The site poses a problem of mixed chemistry: a helical surface and an adjoining loop, where acidic and other polar side chains surround a few small hydrophobic patches. An antibody has to cover those patches while making up for the water it strips from their neighbours.

The target is an archaeal lipoate--protein ligase: MNCIIHKVPNGKLLKVFLDVKEGRIDTIKITGDFFVHPEEAIEELEKHLCGVGIADIEQVVHAFFEQRDVEMVGLTEESLIQVLKDGSRT

The starting antibody Fv is: VH: EVKLVESGGGLVKPGGSLKLSCAASGFIFGVYHLSWVRQTPEKRLEWVVSINVEGKSAYLDSVKGRFTVSRDNARNILYLQMTSLRSEDTAMYFCARLVRPKSASNTDGHVWGAGTSVTVSS VL: DVLMTQTPLSLPVSLGDQASISCRSSQTLLHSNGNNHLDWFLQKPGQSPKLLIYKASNRLSGVPDRFSGSGSGTDFTLKISRVEAEDLGVYYCFQERDLIITFGGGTKLEIK

Co-folded model of the target and the binder:
């Protein structure tokens, strides 16, 4: 399982635990010292990302946040997508 | 290519039932909210029902208790079960994915089917 | 529920005129992320609706720059600076909140 640690520009620490099988996310955990409201939104996103191919990560993350009223402080959607793509390519 | 294809429309008498289907392709079906929207003979668009990714739904008041939306995420099919049909339910029924685009690019935004016609007449 | 009031319902114009379409919501459409969640689309006769403007003021790629959206909160405007024959159809404003979708009543743009 890969662990990617990223300091979000002007933000907080993002730590992603990621395992990829056959080009698809097998297991994922997104953590860090950022704020997300409602709290359960990140766990819901983790569920949506399971089984997702690397080429589809951006679509899934965009769809998730555009269809929900989620507030994030210290984390951006763009930083999250970049970390997920980078972590999935190794 | 992103695509939505409706079927199951037809002519039915008042009080009758129909089940509409919408086959989806070209996108990750299970991560989108989906909707049925109808266009009346007067050409007015009217939202009918939406369903989220977990199967929670919201309905137009006039169809509550008569229409039931469901989704089969394994087969990429959205359904609309209609019962106790009335003449005012006569419309073209569109399946739609109505997510706002993230950018000026059109690829992740609204997707509409061509519609399926429902006529409720004696 | 959010109510959407769109005016006018019919807008006859000559080619080259300006056109202005108003949409008012019963509740603010300004979200906590700073965006107004109000979209504009056009339905031409015999076609499915096409998105023109998203998040109040952003033109989709391929939409002519004679189309502009403005407004915030509860009051929104779509303007067409120089109407062309291809602009005919019915214009709708649109919002979604908690799975509930509301369309404006529509504005039929007609060339006289």
């Amino acid at each position: 399982m890969n662990c990617i640690i990223h300091k979000v520009p002007n933000g907080k620490l993002l730590k992603v635990f990621l395992d990829v099988k056959e080009g698809r996310i097998d297991t994922i955990k997104i953590t860090g010292d950022f704020f997300v409201h409602p709290e359960e939104a990140i766990e819901e996103l983790e569920k949506h990302l399971c089984g997702v191919g690397i080429a589809d990560i951006e679509q899934v993350v965009h769809a998730f946040f555009e269809q929900r009223d989620v507030e994030m402080v210290g984390l951006t959607e763009e930083s999250l997508i970049q970390v997920l793509k980078d972590g999935s390519r190794t | 290519e992103v695509k939505l294809v409706e079927s199951g429309g037809g002519l039915v008498k008042p009080g009758g039932s129909l089940k509409l289907s919408c086959a989806a392709s070209g996108f990750i079906f299970g991560v989108y909210h989906l909707s049925w929207v109808r266009q009346t003979p007067e050409k007015r668009l009217e939202w009918v029902v939406s369903i989220n990714v977990e199967g929670k739904s919201a309905y137009l008041d006039s169809v509550k208790g008569r229409f039931t939306v469901s989704r089969d995420n394994a087969r990429n099919i959205l359904y609309l079960q209609m019962t106790s049909l009335r003449s005012e339910d006569t419309a073209m029924y569109f399946c739609a994915r109505l997510v706002r685009p993230k950018s000026a690019s059109n690829t992740d935004g609204h997707v509409w089917g061509a519609g399926t016609s429902v006529t409720v007449s004696s | 529920d959010v109510l959407m009031t769109q005016t006018p319902l019919s807008l006859p114009v000559s080619l080259g005129d300006q056109a202005s379409i108003s949409c008012r919501s019963s509740q603010t459409l300004l979200h906590s992320n700073g965006n107004n969640h109000l979209d504009w689309f056009l339905q031409k006769p015999g076609q499915s609706p096409k998105l023109l403007i998203y998040k109040a003021s952003n033109r989709l790629s391929g939409v002519p720059d004679r189309f502009s959206g403005s407004g915030s909160g509860t009051d929104f405007t779509l303007k067409i600076s120089r109407v062309e024959a291809e602009d005919l159809g019915v214009y709708y404003c649109f919002q979604e909140r908690d799975l509930i979708i509301t369309f404006g009543g529509g504005t039929k743009l007609e060339i006289k």

Numbering runs sequentially along each chain, without an antibody scheme. All structures and binding outcomes here are predictions, with no measurement behind them. Each step modifies the parent, the best design so far. Antibody residues are labelled heavy-chain or light-chain, and the rest are the target's.

## Step 1

What follows from heavy-chain F27->Y + I28->V + Y32->W + K102->D? F27 grazes target Q59, I28 rests on D56 and Q59, Y32 hydrogen-bonds to Q59 and covers A63, and K102 lies against H62 and pairs with E77.

Result: Predicted affinity decreases sharply, and no reliable pose emerges. An aspartate facing E77 may be repelled, though no swap is isolated.

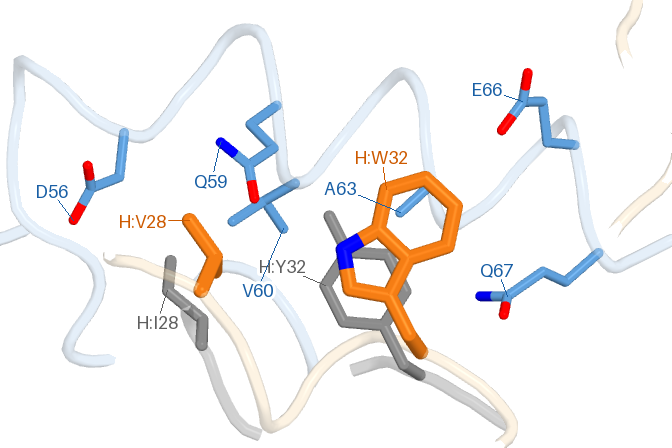
Heavy-chain Y32->W and I28->V near target D56, Q59 and A63, with old side chains gray, new ones orange and target residues blue. Dashes in these pictures mark polar contacts in a single prediction; the description keeps to bonds found in a majority of the models.

## Step 2

How does heavy-chain V53->N + E54->G + K102->L with light-chain S32->D fare? In that order, the old residues touch target H48, pair with R68, pair with E77 and brush D69.

Result: It ranks far worse, with no dependable placement. Removing salt bridges while adding an acid near D69 is a plausible cause.

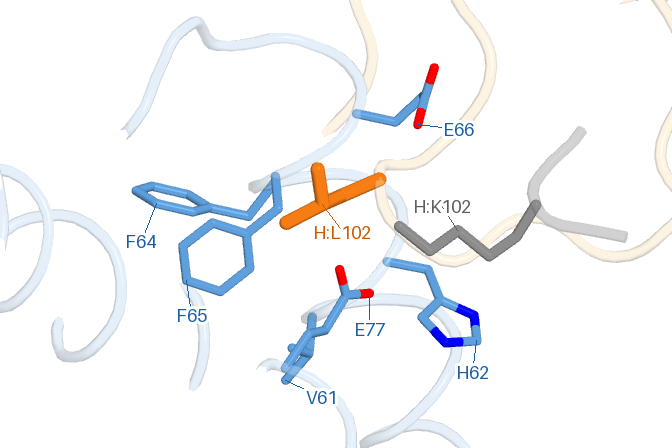
Heavy-chain K102->L, overlaid on the parent's pose, near target H62 and E77.

## Step 3

What about heavy-chain F27->L + I28->T + Y32->T? All three old residues meet target Q59, with I28 also reaching D56 and Y32 reaching A63.

Result: The set is predicted to diminish binding greatly, and the pose is uncertain. Smaller side chains probably leave this helix poorly covered.

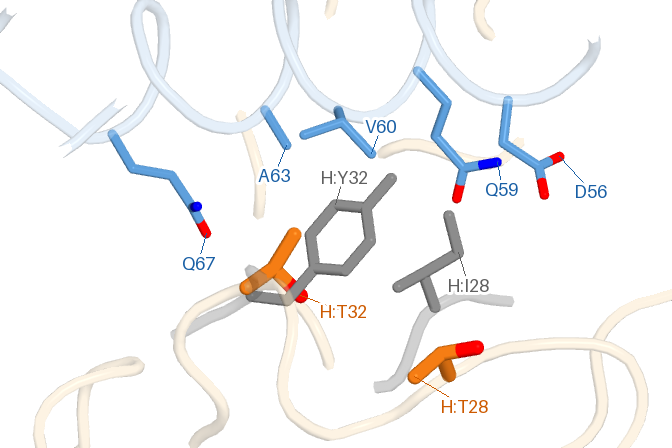
Heavy-chain I28->T and Y32->T, overlaid on the parent's pose, near target D56, Q59 and A63.

## Step 4

What does heavy-chain I28->V + Y32->H + H33->Y + D108->S do? I28 and Y32 flank target Q59, H33 bonds to Q67 through its backbone, and D108 has no lasting partner.

Result: The variant ranks worse. Heavy-chain V28 adds contact with target V60 and a backbone bond to Q59, and Y33 still holds Q67. Heavy-chain H32 keeps the Q59 bond but loses the ring's packing against Q59 and A63, which may be the cost.

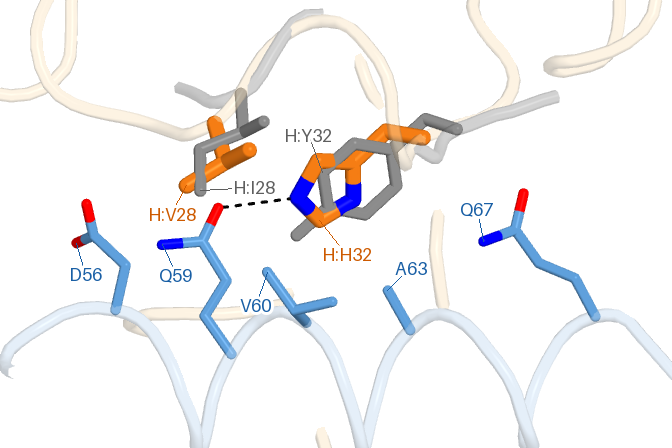
Heavy-chain I28->V and Y32->H near target Q59, V60 and A63.

## Step 5

Where does heavy-chain Y32->E + E54->V + V99->I with light-chain K55->R lead? The old residues respectively meet target Q59 and A63, pair with R68, lean on E66 and Q67, and pair with E66.

Result: Predicted affinity decreases steeply, leaving no trustworthy pose. Glutamate is probably a poor substitute for a ring over A63.

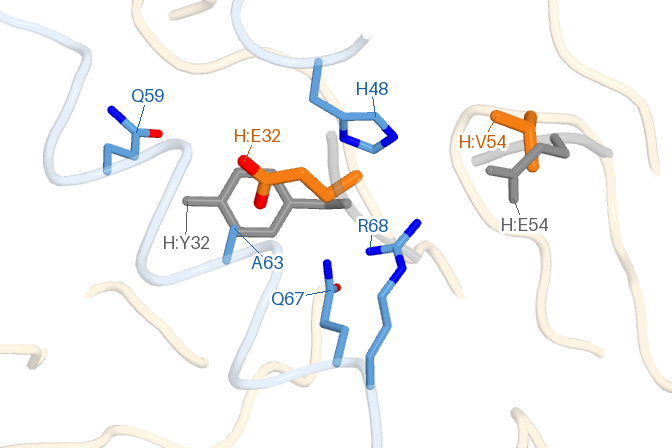
Heavy-chain Y32->E and E54->V, overlaid on the parent's pose, near target Q59, A63 and R68.

## Step 6

And heavy-chain Y32->F + E54->R with light-chain S32->T + K55->L? In order, the old residues bond to target Q59, pair with R68, graze D69 and pair with E66.

Result: This ranks far worse. Heavy-chain F32 still covers Q59 and A63 but lacks a hydroxyl to bond with, and both salt bridges disappear. The combined polar losses likely explain the drop.

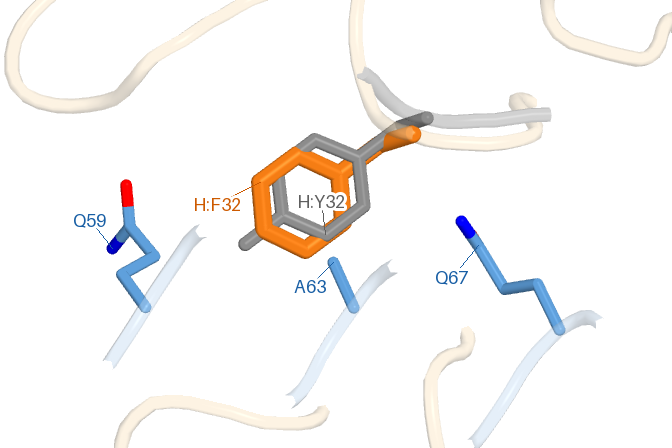
Heavy-chain Y32->F beside target Q59, A63 and Q67.

## Step 7

How does heavy-chain F27->Y + Y32->W + V53->L + R100->H compare? F27 and Y32 meet target Q59, V53 touches H48, and R100 forms a salt bridge with E66.

Result: A large decrease in affinity is predicted. Without a credible pose, the cause cannot be traced to any one swap.

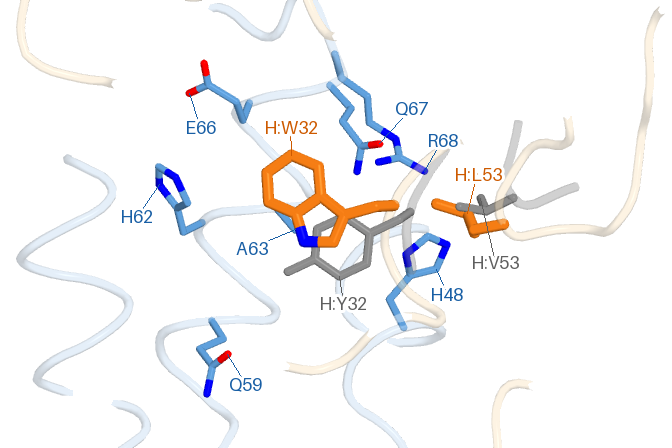
Heavy-chain Y32->W and V53->L near target H48, Q59 and A63.

## Step 8

What happens with heavy-chain Y32->S + V53->L + R100->M? The old side chains engage target Q59 and A63, H48, and E66, respectively.

Result: The design ranks far worse and cannot be placed reliably. Serine probably leaves a gap where the ring sat.

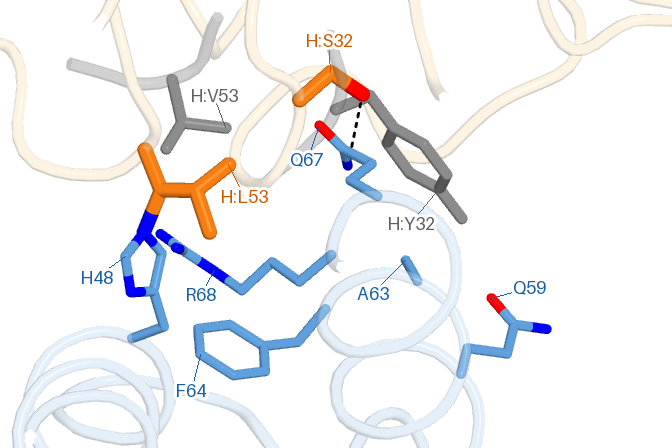
Heavy-chain Y32->S and V53->L near target H48, Q59 and A63.

## Step 9

What comes of heavy-chain Y32->W + H33->N + D108->N with light-chain N33->G? Heavy-chain Y32 meets target Q59 and A63, H33 holds Q67, and the other two make no persistent contact.

Result: Predicted affinity increases, making this the parent. Heavy-chain W32 keeps the Q59 bond and extends to H62, while N33 retains Q67. Heavy-chain V53, E54 and R100 lose contacts with H48, R68 and E66. The broader ring and the removal of an acid may compensate. Tryptophan also appears in steps 1 and 7, so the accompanying swaps matter.

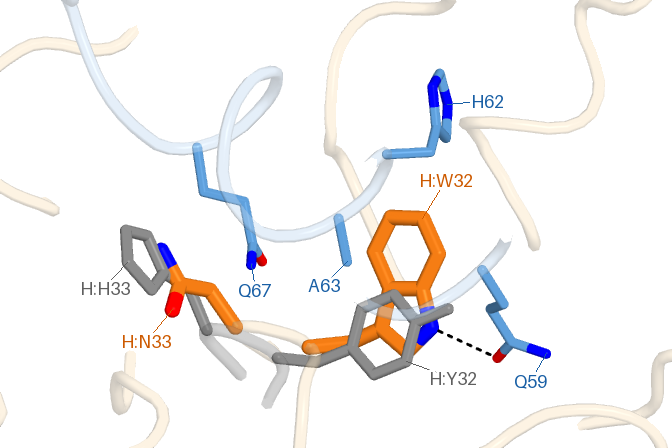
Heavy-chain Y32->W and H33->N near target Q59, H62, A63 and Q67.

## Step 10

How about heavy-chain R100->L + N106->R with light-chain H37->Y + L60->F? Heavy-chain R100 now only brushes target E66, and the others lack regular partners.

Result: The set is predicted to boost binding and is carried forward. The antibody repositions: heavy-chain R106 pairs with E58 and rests on H62, light-chain Y37 hydrogen-bonds to D69, and heavy-chain K102 bonds backbone to backbone with E66. New partners for the target's acids probably help.

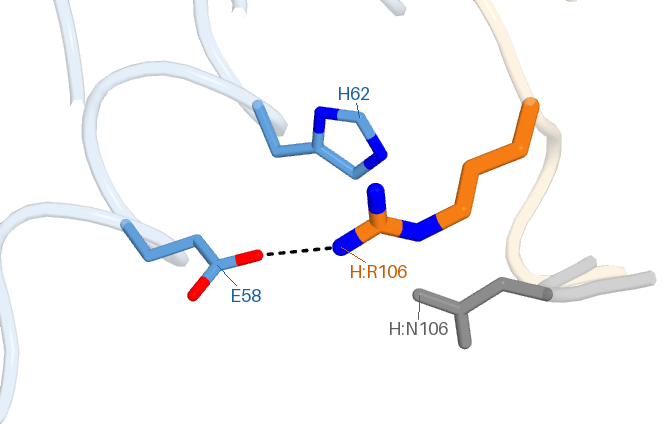
Heavy-chain N106->R near target E58 and H62, with the parent overlaid on the new pose.

## Step 11

What is the effect of heavy-chain S103->L + A104->V + N108->S with light-chain Y37->G? Heavy-chain S103 bonds to the backbone of target F65, A104 is unengaged, N108 bonds to E66, and light-chain Y37 holds D69.

Result: It ranks far worse, in an altered pose. Heavy-chain S108 bonds to H62 and E66, and K102 pairs with D69. Losing the F65 bond, the E58 salt bridge and the tyrosine's contacts likely outweighs these gains.

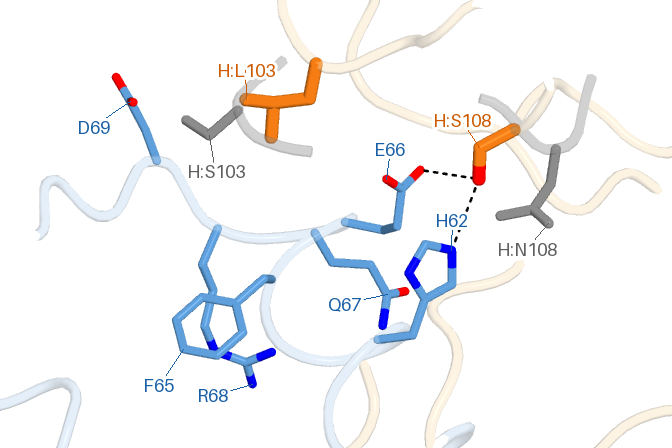
Heavy-chain S103->L and N108->S near target H62, F65 and E66, with the parent overlaid on the new pose.

## Step 12

What does heavy-chain F27->L + L100->Y + K102->P with light-chain Y37->F bring? Heavy-chain F27 and L100 skim target Q59 and E66, K102 bonds to the E66 backbone, and light-chain Y37 bonds to D69.

Result: Predicted affinity decreases heavily. Light-chain F37 touches D69 without bonding, and heavy-chain P102 and S103 lose the backbone bonds to E66 and F65. Proline has no backbone NH and restricts loop shape, a likely contributor.

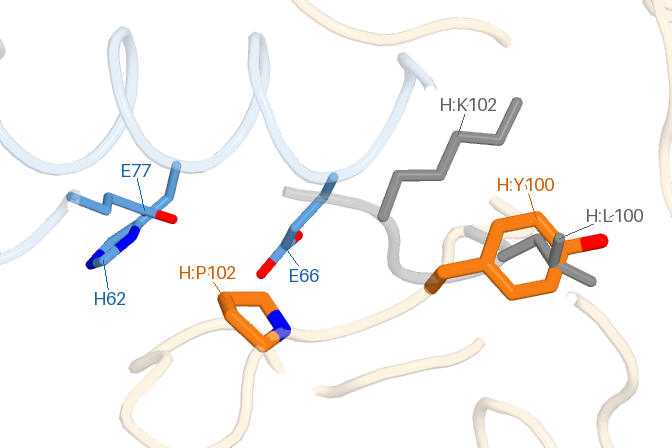
Heavy-chain K102->P and L100->Y near target H62, E66 and E77, with the parent overlaid on the new pose.

## Step 13

And heavy-chain S103->W + A104->I + R106->N + T107->H? S103 holds target F65, A104 has no partner, R106 meets E58 and H62, and T107 grazes E66.

Result: These swaps are predicted to diminish binding severely. Heavy-chain W103 bonds to the F65 and R68 backbones and reaches V70, but the other new residues stay out of contact. The added bulk apparently cannot offset losses that include the arginine's salt bridge.

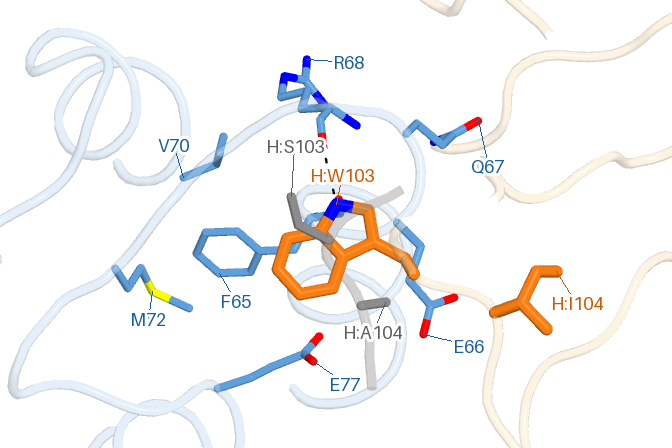
Heavy-chain S103->W and A104->I near target F65, R68 and V70.

## Step 14

Where does heavy-chain P101->I + S105->K with light-chain H31->G land? In order, the old residues brush target E66, hydrogen-bond to E78 and skim D69.

Result: It ranks better and becomes the parent. The new residues touch little, so their contacts do not explain the gain. Heavy-chain L100 takes over the E66 backbone bond from K102 and settles against R68, suggesting that removing proline lets the loop rearrange.

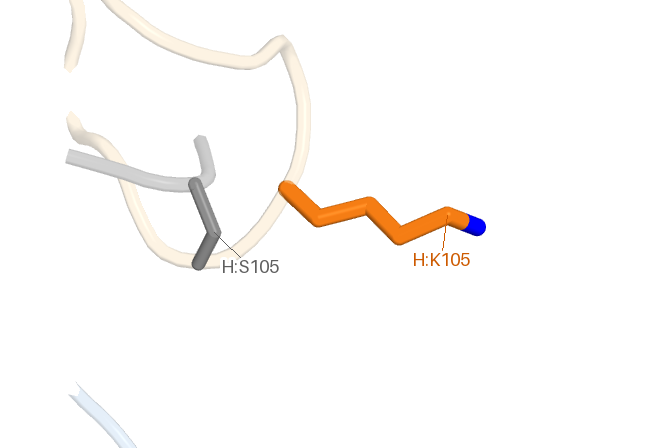
Heavy-chain S105->K, with the parent overlaid on the new pose and no target residue close enough to draw.

## Step 15

How does heavy-chain E54->D + R106->L with light-chain G31->K + Y37->R perform? Heavy-chain E54 grazes target H48, and R106 now pairs with E78 and bonds to H62. Light-chain G31 skims D69, while Y37 rests against it.

Result: Predicted affinity decreases, although both new light-chain residues form salt bridges with D69. Heavy-chain L106 disengages, L100 loses its hold, and D54 sits near the like-charged E44. Together these probably cost more than the new pairs supply.

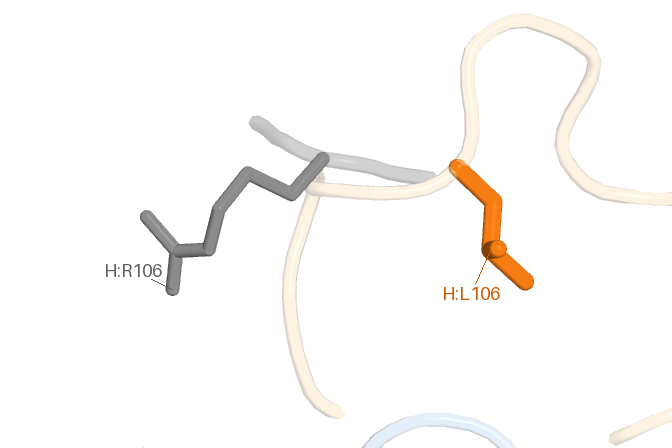
Heavy-chain R106->L, with the parent overlaid on the new pose and no target residue near enough to show.

## Step 16

What follows from heavy-chain F27->L + L100->H + I101->M with light-chain G33->S? Heavy-chain L100 bonds to the target E66 backbone and lies against R68 and D69. The others respectively brush Q59, E66 and E71.

Result: The variant ranks worse. Light-chain S33 gains bonds to D69, and heavy-chain H100 keeps the backbone bond but loses leucine's packing. Bonds from heavy-chain K102, R106 and T107 also disappear, suggesting a less well seated loop.

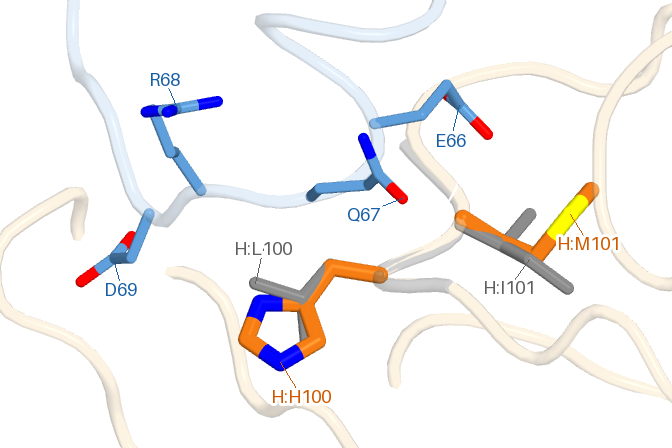
Heavy-chain L100->H and I101->M near target E66, R68 and D69.

## What the predictions favor

The best design comes from step 14 and combines the swaps of steps 9, 10 and 14. It ranks far better than the start, with a confidently modelled interface.

Its sequence is: VH: EVKLVESGGGLVKPGGSLKLSCAASGFIFGVWNLSWVRQTPEKRLEWVVSINVEGKSAYLDSVKGRFTVSRDNARNILYLQMTSLRSEDTAMYFCARLVLIKSAKRTNGHVWGAGTSVTVSS VL: DVLMTQTPLSLPVSLGDQASISCRSSQTLLGSGGNNYLDWFLQKPGQSPKLLIYKASNRFSGVPDRFSGSGSGTDFTLKISRVEAEDLGVYYCFQERDLIITFGGGTKLEIK

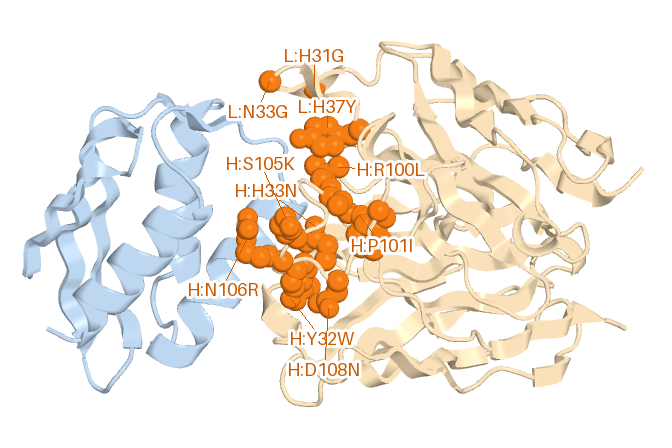
The final complex, with the target pale blue, the antibody pale orange and side chains that differ from the start as orange spheres.

Because swaps always come in groups, each preference is an inference. Along the target helix, the predictions favor hydrophobic heavy-chain I28 against D56 and Q59, and a large ring that can hydrogen-bond, heavy-chain W32, across Q59, H62, A63 and Q67. Heavy-chain V31 and N33 hold Q67 through their backbones.

Around the target loop, they favor aliphatic heavy-chain V99 and L100 against E66, R68 and D69, with light-chain Y37 and the S32 backbone also meeting D69. Polar heavy-chain residues complete the interface: K102 bonds to the F65 and R68 backbones, T107 to E66, and positively charged R106 pairs with E78.

Changes to avoid are small or acidic residues at heavy-chain 32, aspartate or proline at heavy-chain 102, and loss of the arginine at heavy-chain 106. Extra contacts elsewhere are not predicted to pay when they come at the expense of the heavy-chain loop's hold on the target.